Nanobody substitutions against a Leptospira OB-fold protein

The target is the ChsH2 C-terminal OB-fold domain-containing protein from Leptospira ryugenii.

Target sequence: MNTLEWKGTQCKECGFIVAEDVLDCPSCGSSNLESVPIPETGAIYSFTVVHVGFGYMAERAPYILAIIELNPATKLTTVLEDVSDLQKIKIGTQVKLKRIDDQIGPIFSPT

Starting nanobody, numbered sequentially like the target: EVQLVESGGGLVQAGGSLRLSCVASGILFGLPFMAWYRQPPGNERDWVATIEFRVPKYADSVKGRFTVSRDNAKNTLYLQMNSLEPEDTATYYCWDILNEIWGQGTLVTVSS

All structures and binding effects here are predictions from modelled interfaces, not measurements.

Problem: In the starting design, our reference, CDR1 residue Phe29 rests against target Ser46, Phe47, Thr48 and Leu65. What does F29P do?

Solution: The mutant scores level with the reference, which stays. Proline gives up those contacts and only grazes target Thr77, so the aromatic ring seems less important than its contacts suggest.

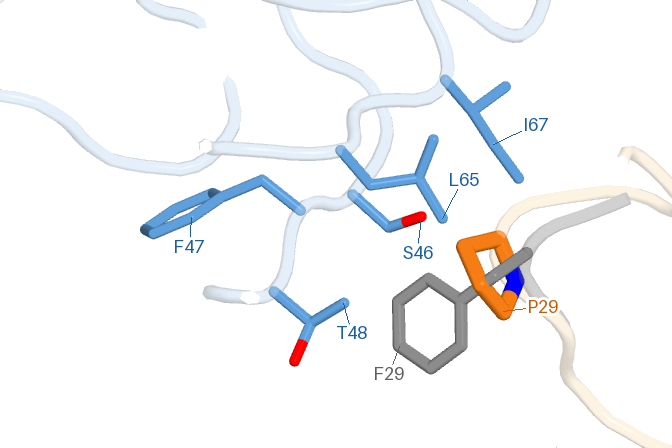
F29P near target Ser46, Phe47, Thr48, Leu65 and Ile67, with the old side chain gray, the new one orange and target residues blue. Dashes in these pictures mark polar contacts in a single prediction; the text goes by what most predictions agree on, which may be fewer bonds.

Problem: Binder Gly30 lightly brushes target Ile67 and Thr77. How does G30S fare?

Solution: Computed binding is essentially unchanged, and glycine stays. Serine makes only faint contact with target Glu20 and Thr77, suggesting that a small side chain fits here but adds little.

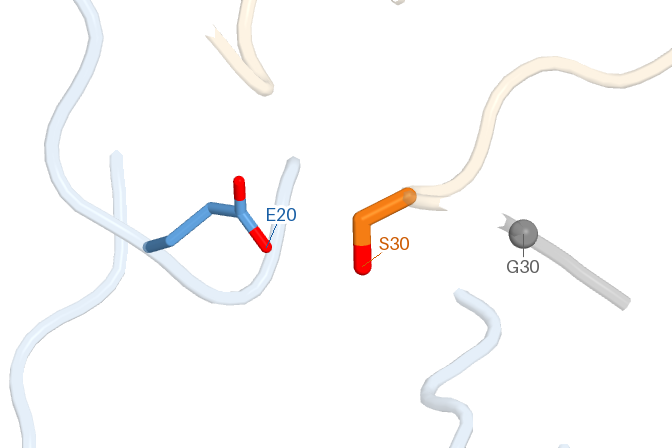
G30S near target Glu20, with the old binder laid onto the new pose.

Problem: Pro32 in CDR1 lies against target Leu65 and Thr77. What follows from P32Y?

Solution: Computed binding goes up, and this mutant becomes the reference. Tyrosine keeps the Thr77 contact and hydrogen-bonds to target Glu20, while binder Glu52 gains a bond to the backbone of target Met57. A ring that covers surface and carries a hydroxyl plausibly suits this partly polar spot.

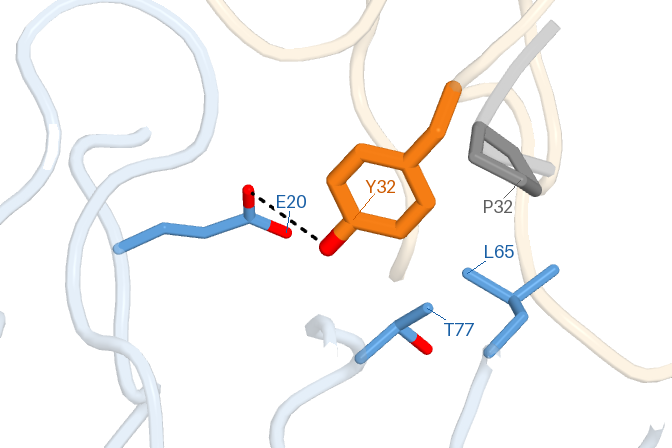
P32Y with target Glu20, Leu65 and Thr77.

Problem: Binder Phe33 contacts target Met57, Tyr63 and Leu65. How does F33L compare?

Solution: It scores above the reference and replaces it. Leucine itself only skims those residues, but binder Phe53 now reaches target Tyr63, and binder Trp47 and Glu52 engage target Phe54. The smaller side chain may let its neighbours settle closer.

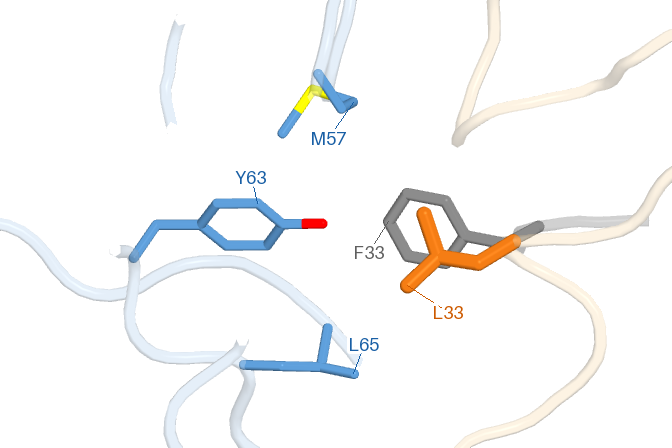
F33L with target Met57, Tyr63 and Leu65.

Problem: In CDR3, Ile97 sits against target Phe54. What happens with I97L?

Solution: Computed binding goes up, so Leu97 is carried forward. It spans target Val52, Gly53 and Phe54, and binder Ala35 and Trp95 close on Phe54 as Trp47 leaves it. The two side chains are equally large and nonpolar, so leucine's branching, farther from the backbone, probably matches this loop better.

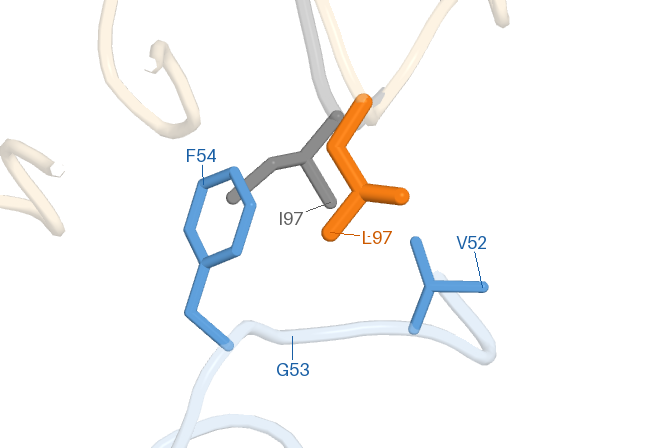
I97L with target Val52, Gly53 and Phe54.

Problem: Binder Phe29 now touches target Ser46, Phe47, Thr48, Leu65 and Ile67. What is the effect of F29Y?

Solution: The mutant roughly ties with the reference and is not kept. Tyrosine retains those contacts, adds target Ala66 and Thr77, and forms hydrogen bonds with Ser46, Phe47 and Thr77. The contacts do not explain the tie, though new hydrogen bonds can merely replace bonds to water.

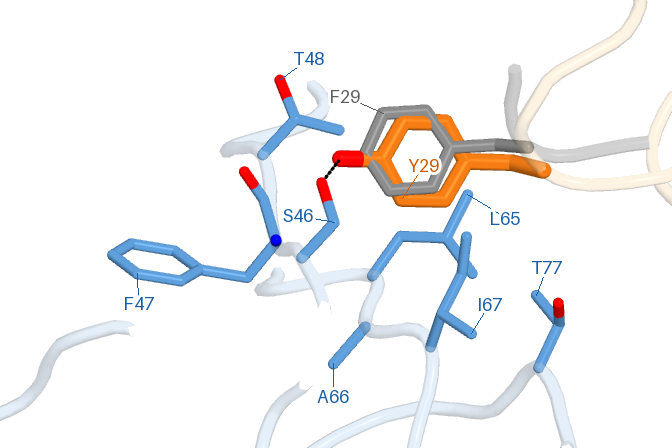
F29Y with target Ser46, Phe47, Thr48, Leu65, Ala66, Ile67 and Thr77.

Problem: Phe53 in CDR2 nestles among target Met57, Tyr63, Leu65, Val79 and Ile104. What does F53V do?

Solution: Computed binding goes down sharply, so Phe53 stays. Valine reaches only Ile104, and binder Glu52 loses its bonds to the backbone of target Gly55 and Tyr56. Although nonpolar, valine is probably too short to fill this hydrophobic site.

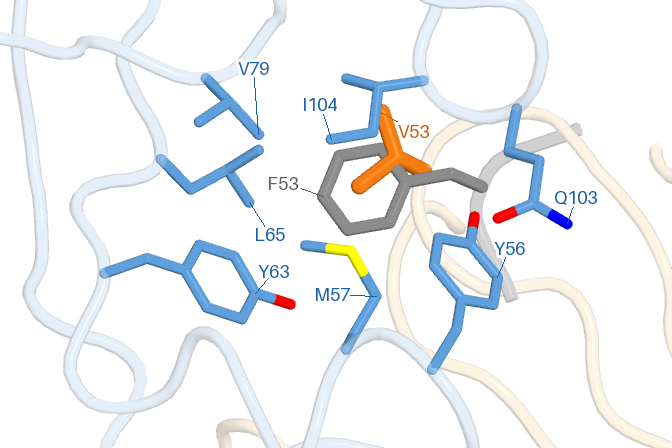
F53V with target Tyr56, Met57, Tyr63, Leu65, Val79, Gln103 and Ile104.

Problem: Binder Leu33 makes glancing contact with target Val50, Val52, Gly53, Phe54 and Tyr63. How does L33I fare?

Solution: This mutant scores below the reference and is dropped. Isoleucine presses against target Phe54, but binder Glu52 loses its bond to the backbone of target Tyr56. Branching next to the backbone may disturb how the neighbouring loops meet.

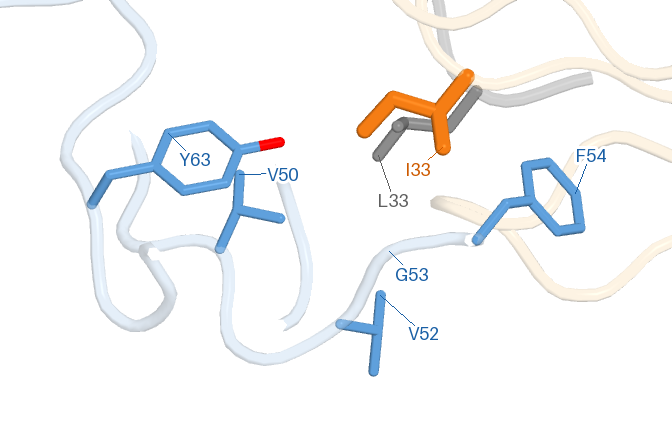
L33I with target Val50, Val52, Gly53, Phe54 and Tyr63.

Problem: Starting from the same lightly touching Leu33, what does L33F do now that Leu97 is present?

Solution: It scores far below the reference, and leucine stays. The ring contacts target Tyr63 and Leu65, but binder Phe53 loses Tyr63, and binder Ala35 and Trp95 lose target Phe54. As in the earlier comparison, phenylalanine seems to make its own contacts at its neighbours' expense.

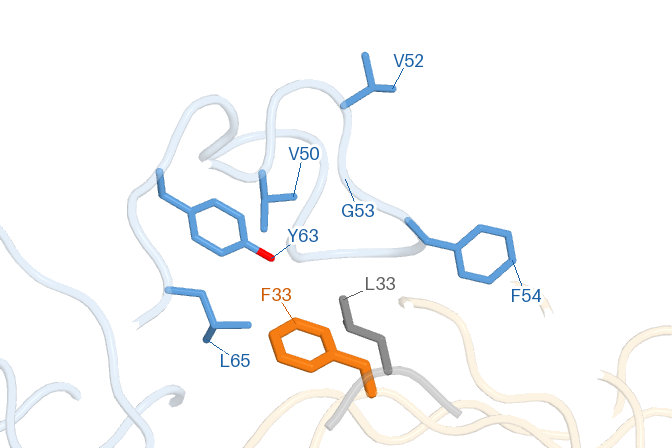
L33F with target Val50, Val52, Gly53, Phe54, Tyr63 and Leu65.

Problem: Binder Phe53 occupies the site lined by target Met57, Tyr63, Leu65, Val79 and Ile104. What follows from F53K?

Solution: Computed binding goes down steeply, and the substitution is discarded. The mutant cannot be placed reliably, so its contacts are unknown. Lysine is long but lacks a broad ring, and burying its charge would probably be costly.

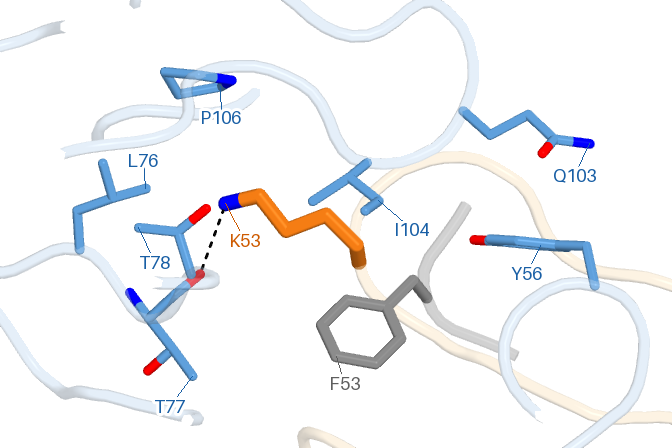
F53K with target Tyr56, Leu76, Thr77, Thr78, Gln103, Ile104 and Pro106.

Problem: Binder Leu97 covers target Val52, Gly53 and Phe54. How does L97N compare?

Solution: The mutant scores far below the reference, which stands. Asparagine keeps only Phe54, and binder Leu98 loses target Val50. Its shape resembles leucine's, but a polar amide is likely a poor partner for this greasy surface.

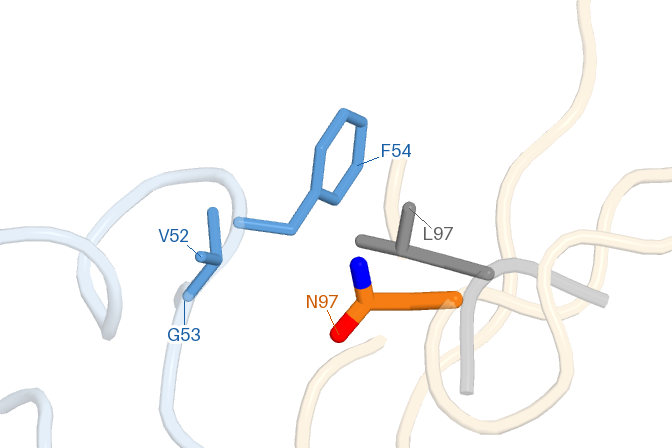
L97N with target Val52, Gly53 and Phe54.

Problem: In the current reference, binder Tyr32 leans on target Thr77 without the earlier Glu20 bond. What does Y32S do?

Solution: Computed binding goes down, and tyrosine is retained. Serine scarcely reaches Thr77. Since both proline and serine do less well here, tyrosine's bulk and reach probably matter more than simply having a hydroxyl.

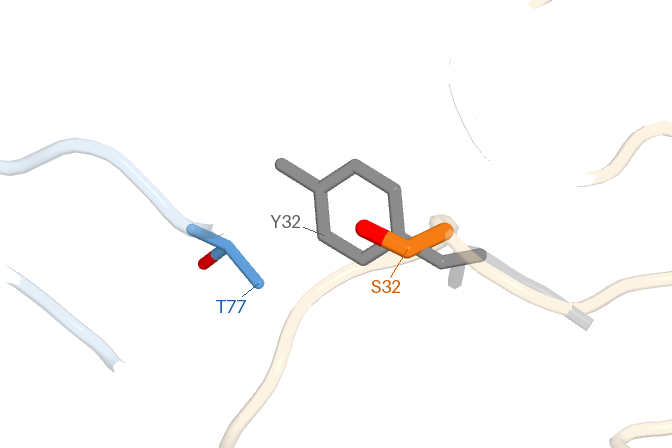
Y32S with target Thr77.

Problem: What happens when binder Leu97, lying across target Val52, Gly53 and Phe54, undergoes L97D?

Solution: Computed binding goes down a long way, so Leu97 remains. No dependable binding arrangement emerges. A charged carboxylate is hard to strip of water, which fits the nonpolar preference suggested by asparagine.

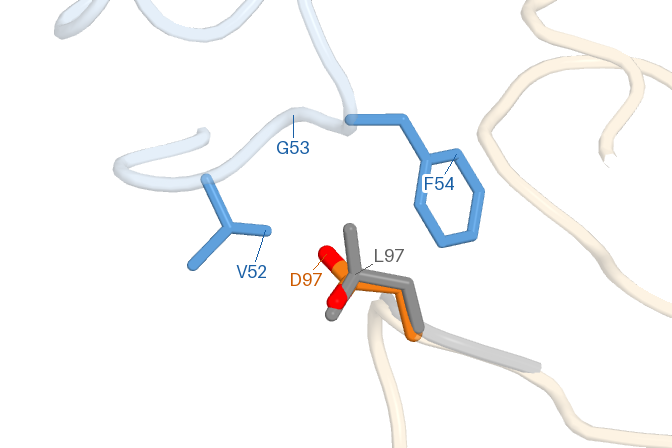
L97D near target Val52, Gly53 and Phe54, with the mutant laid onto the earlier design's pose.

Problem: Binder Leu28 contacts target Ile67, and binder Val55 contacts target Tyr56 and Gln103. How do L28N and V55A fare together?

Solution: The pair scores far below the reference, and neither is kept. The mutant's position on the target is uncertain. Both substitutions reduce nonpolar surface, a plausible cause, but their effects cannot be separated.

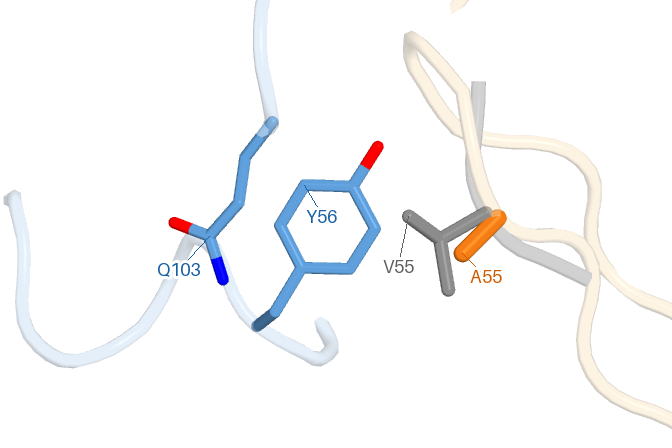
V55A with target Tyr56 and Gln103.

Problem: Binder Met34 grazes target Phe54. Binder Arg54 lies along target Gln103, Ile104 and Gly105, with a backbone-to-backbone hydrogen bond to Gln103. What do M34F and R54Y do together?

Solution: Computed binding goes up, and the new reference carries both. Phe34 still only grazes target Phe54. Tyr54 preserves arginine's contacts and backbone bond and adds target Trp6, while binder Glu52 gains a backbone bond to Gln103. Aromatic contact with Trp6 may help, but neither substitution is tested alone.

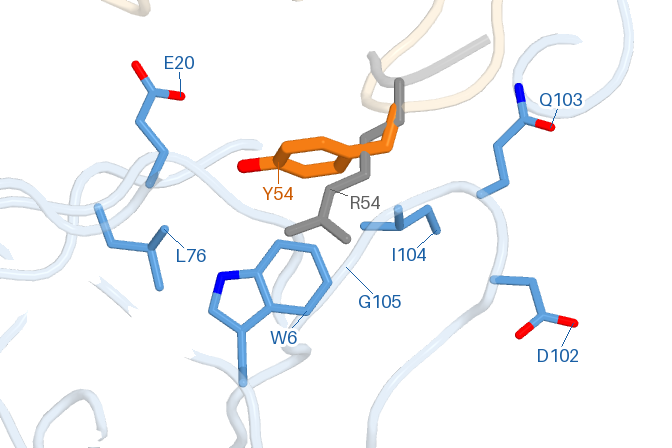
R54Y with target Trp6, Glu20, Leu76, Asp102, Gln103, Ile104 and Gly105.

Problem: Binder Ala35 sits against target Phe54. What is the effect of A35P?

Solution: It scores far below the reference, so alanine stays. The complex is too uncertain to read contacts from. Proline restricts the backbone and lacks an amide hydrogen, so it may distort the nanobody beneath this contact.

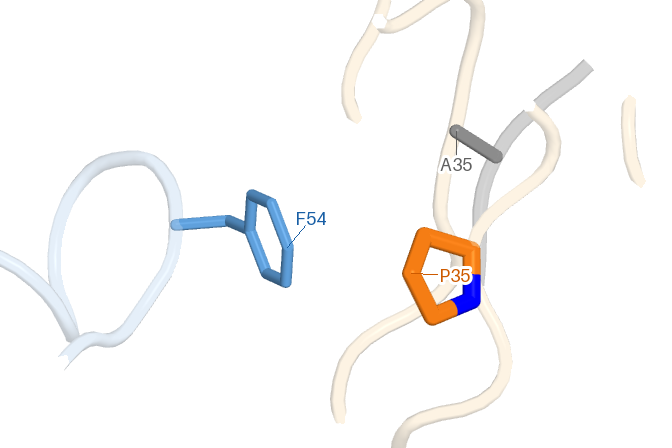
A35P with target Phe54.

Problem: Binder Tyr54 touches target Trp6, Gln103, Ile104 and Gly105 and shares a backbone bond with Gln103. How does Y54E fare?

Solution: Computed binding goes down heavily, and Tyr54 stays. The mutant finds no reliable placement. Glutamate lacks the broad surface of tyrosine or arginine, and nearby target Glu20 and Asp102 may repel its charge.

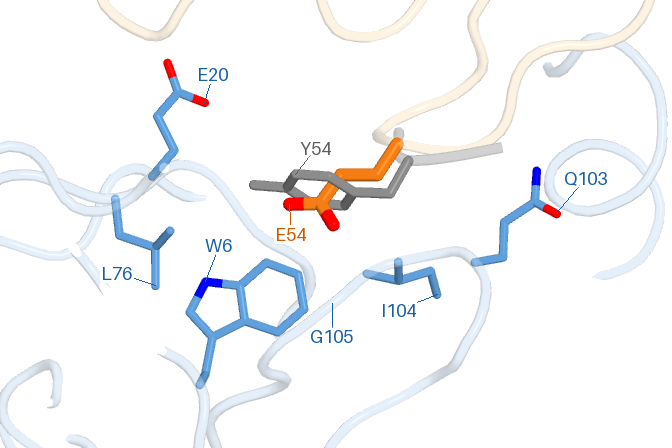
Y54E near target Trp6, Glu20, Leu76, Gln103, Ile104 and Gly105, with the mutant laid onto the earlier design's pose.

The best design overall carries P32Y, F33L, M34F, R54Y and I97L. It scores far above the starting nanobody, and its interface is predicted with confidence.

Final sequence: EVQLVESGGGLVQAGGSLRLSCVASGILFGLYLFAWYRQPPGNERDWVATIEFYVPKYADSVKGRFTVSRDNAKNTLYLQMNSLEPEDTATYYCWDLLNEIWGQGTLVTVSS

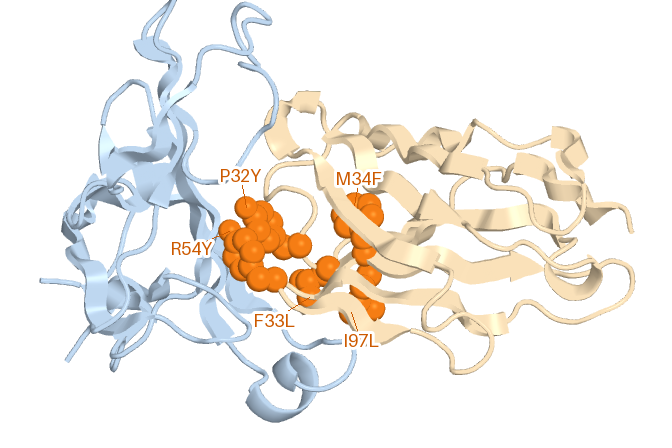
The final complex, with the target pale blue, the binder pale orange and side chains that differ from the start shown as orange spheres.

The predictions favor a binder that covers two largely nonpolar areas. The site formed by target Met57, Leu65, Val79 and Ile104 calls for a large hydrophobic side chain, supplied by binder Phe53. The target loop from Val52 to Phe54 prefers leucine at binder position 97, with binder Ala35, Thr50 and Trp95 also gathered around Phe54. Binder Glu52 adds hydrogen bonds to the backbone of target Phe54 and Tyr56.

Around these areas, the predictions favor tyrosine at binder position 32 against target Thr77, and leucine at 33, where it seems to leave its neighbours room. Tyr54, kept together with Phe34, reaches target Trp6 and maintains the backbone bond to Gln103. Binder positions 29 and 30 tolerate the substitutions tried without gaining from them.

The changes to avoid, by these predictions, are a small or charged residue at binder position 53, a polar or acidic one at 97, glutamate at 54, proline at 35, serine at 32, isoleucine or phenylalanine at 33, and L28N combined with V55A.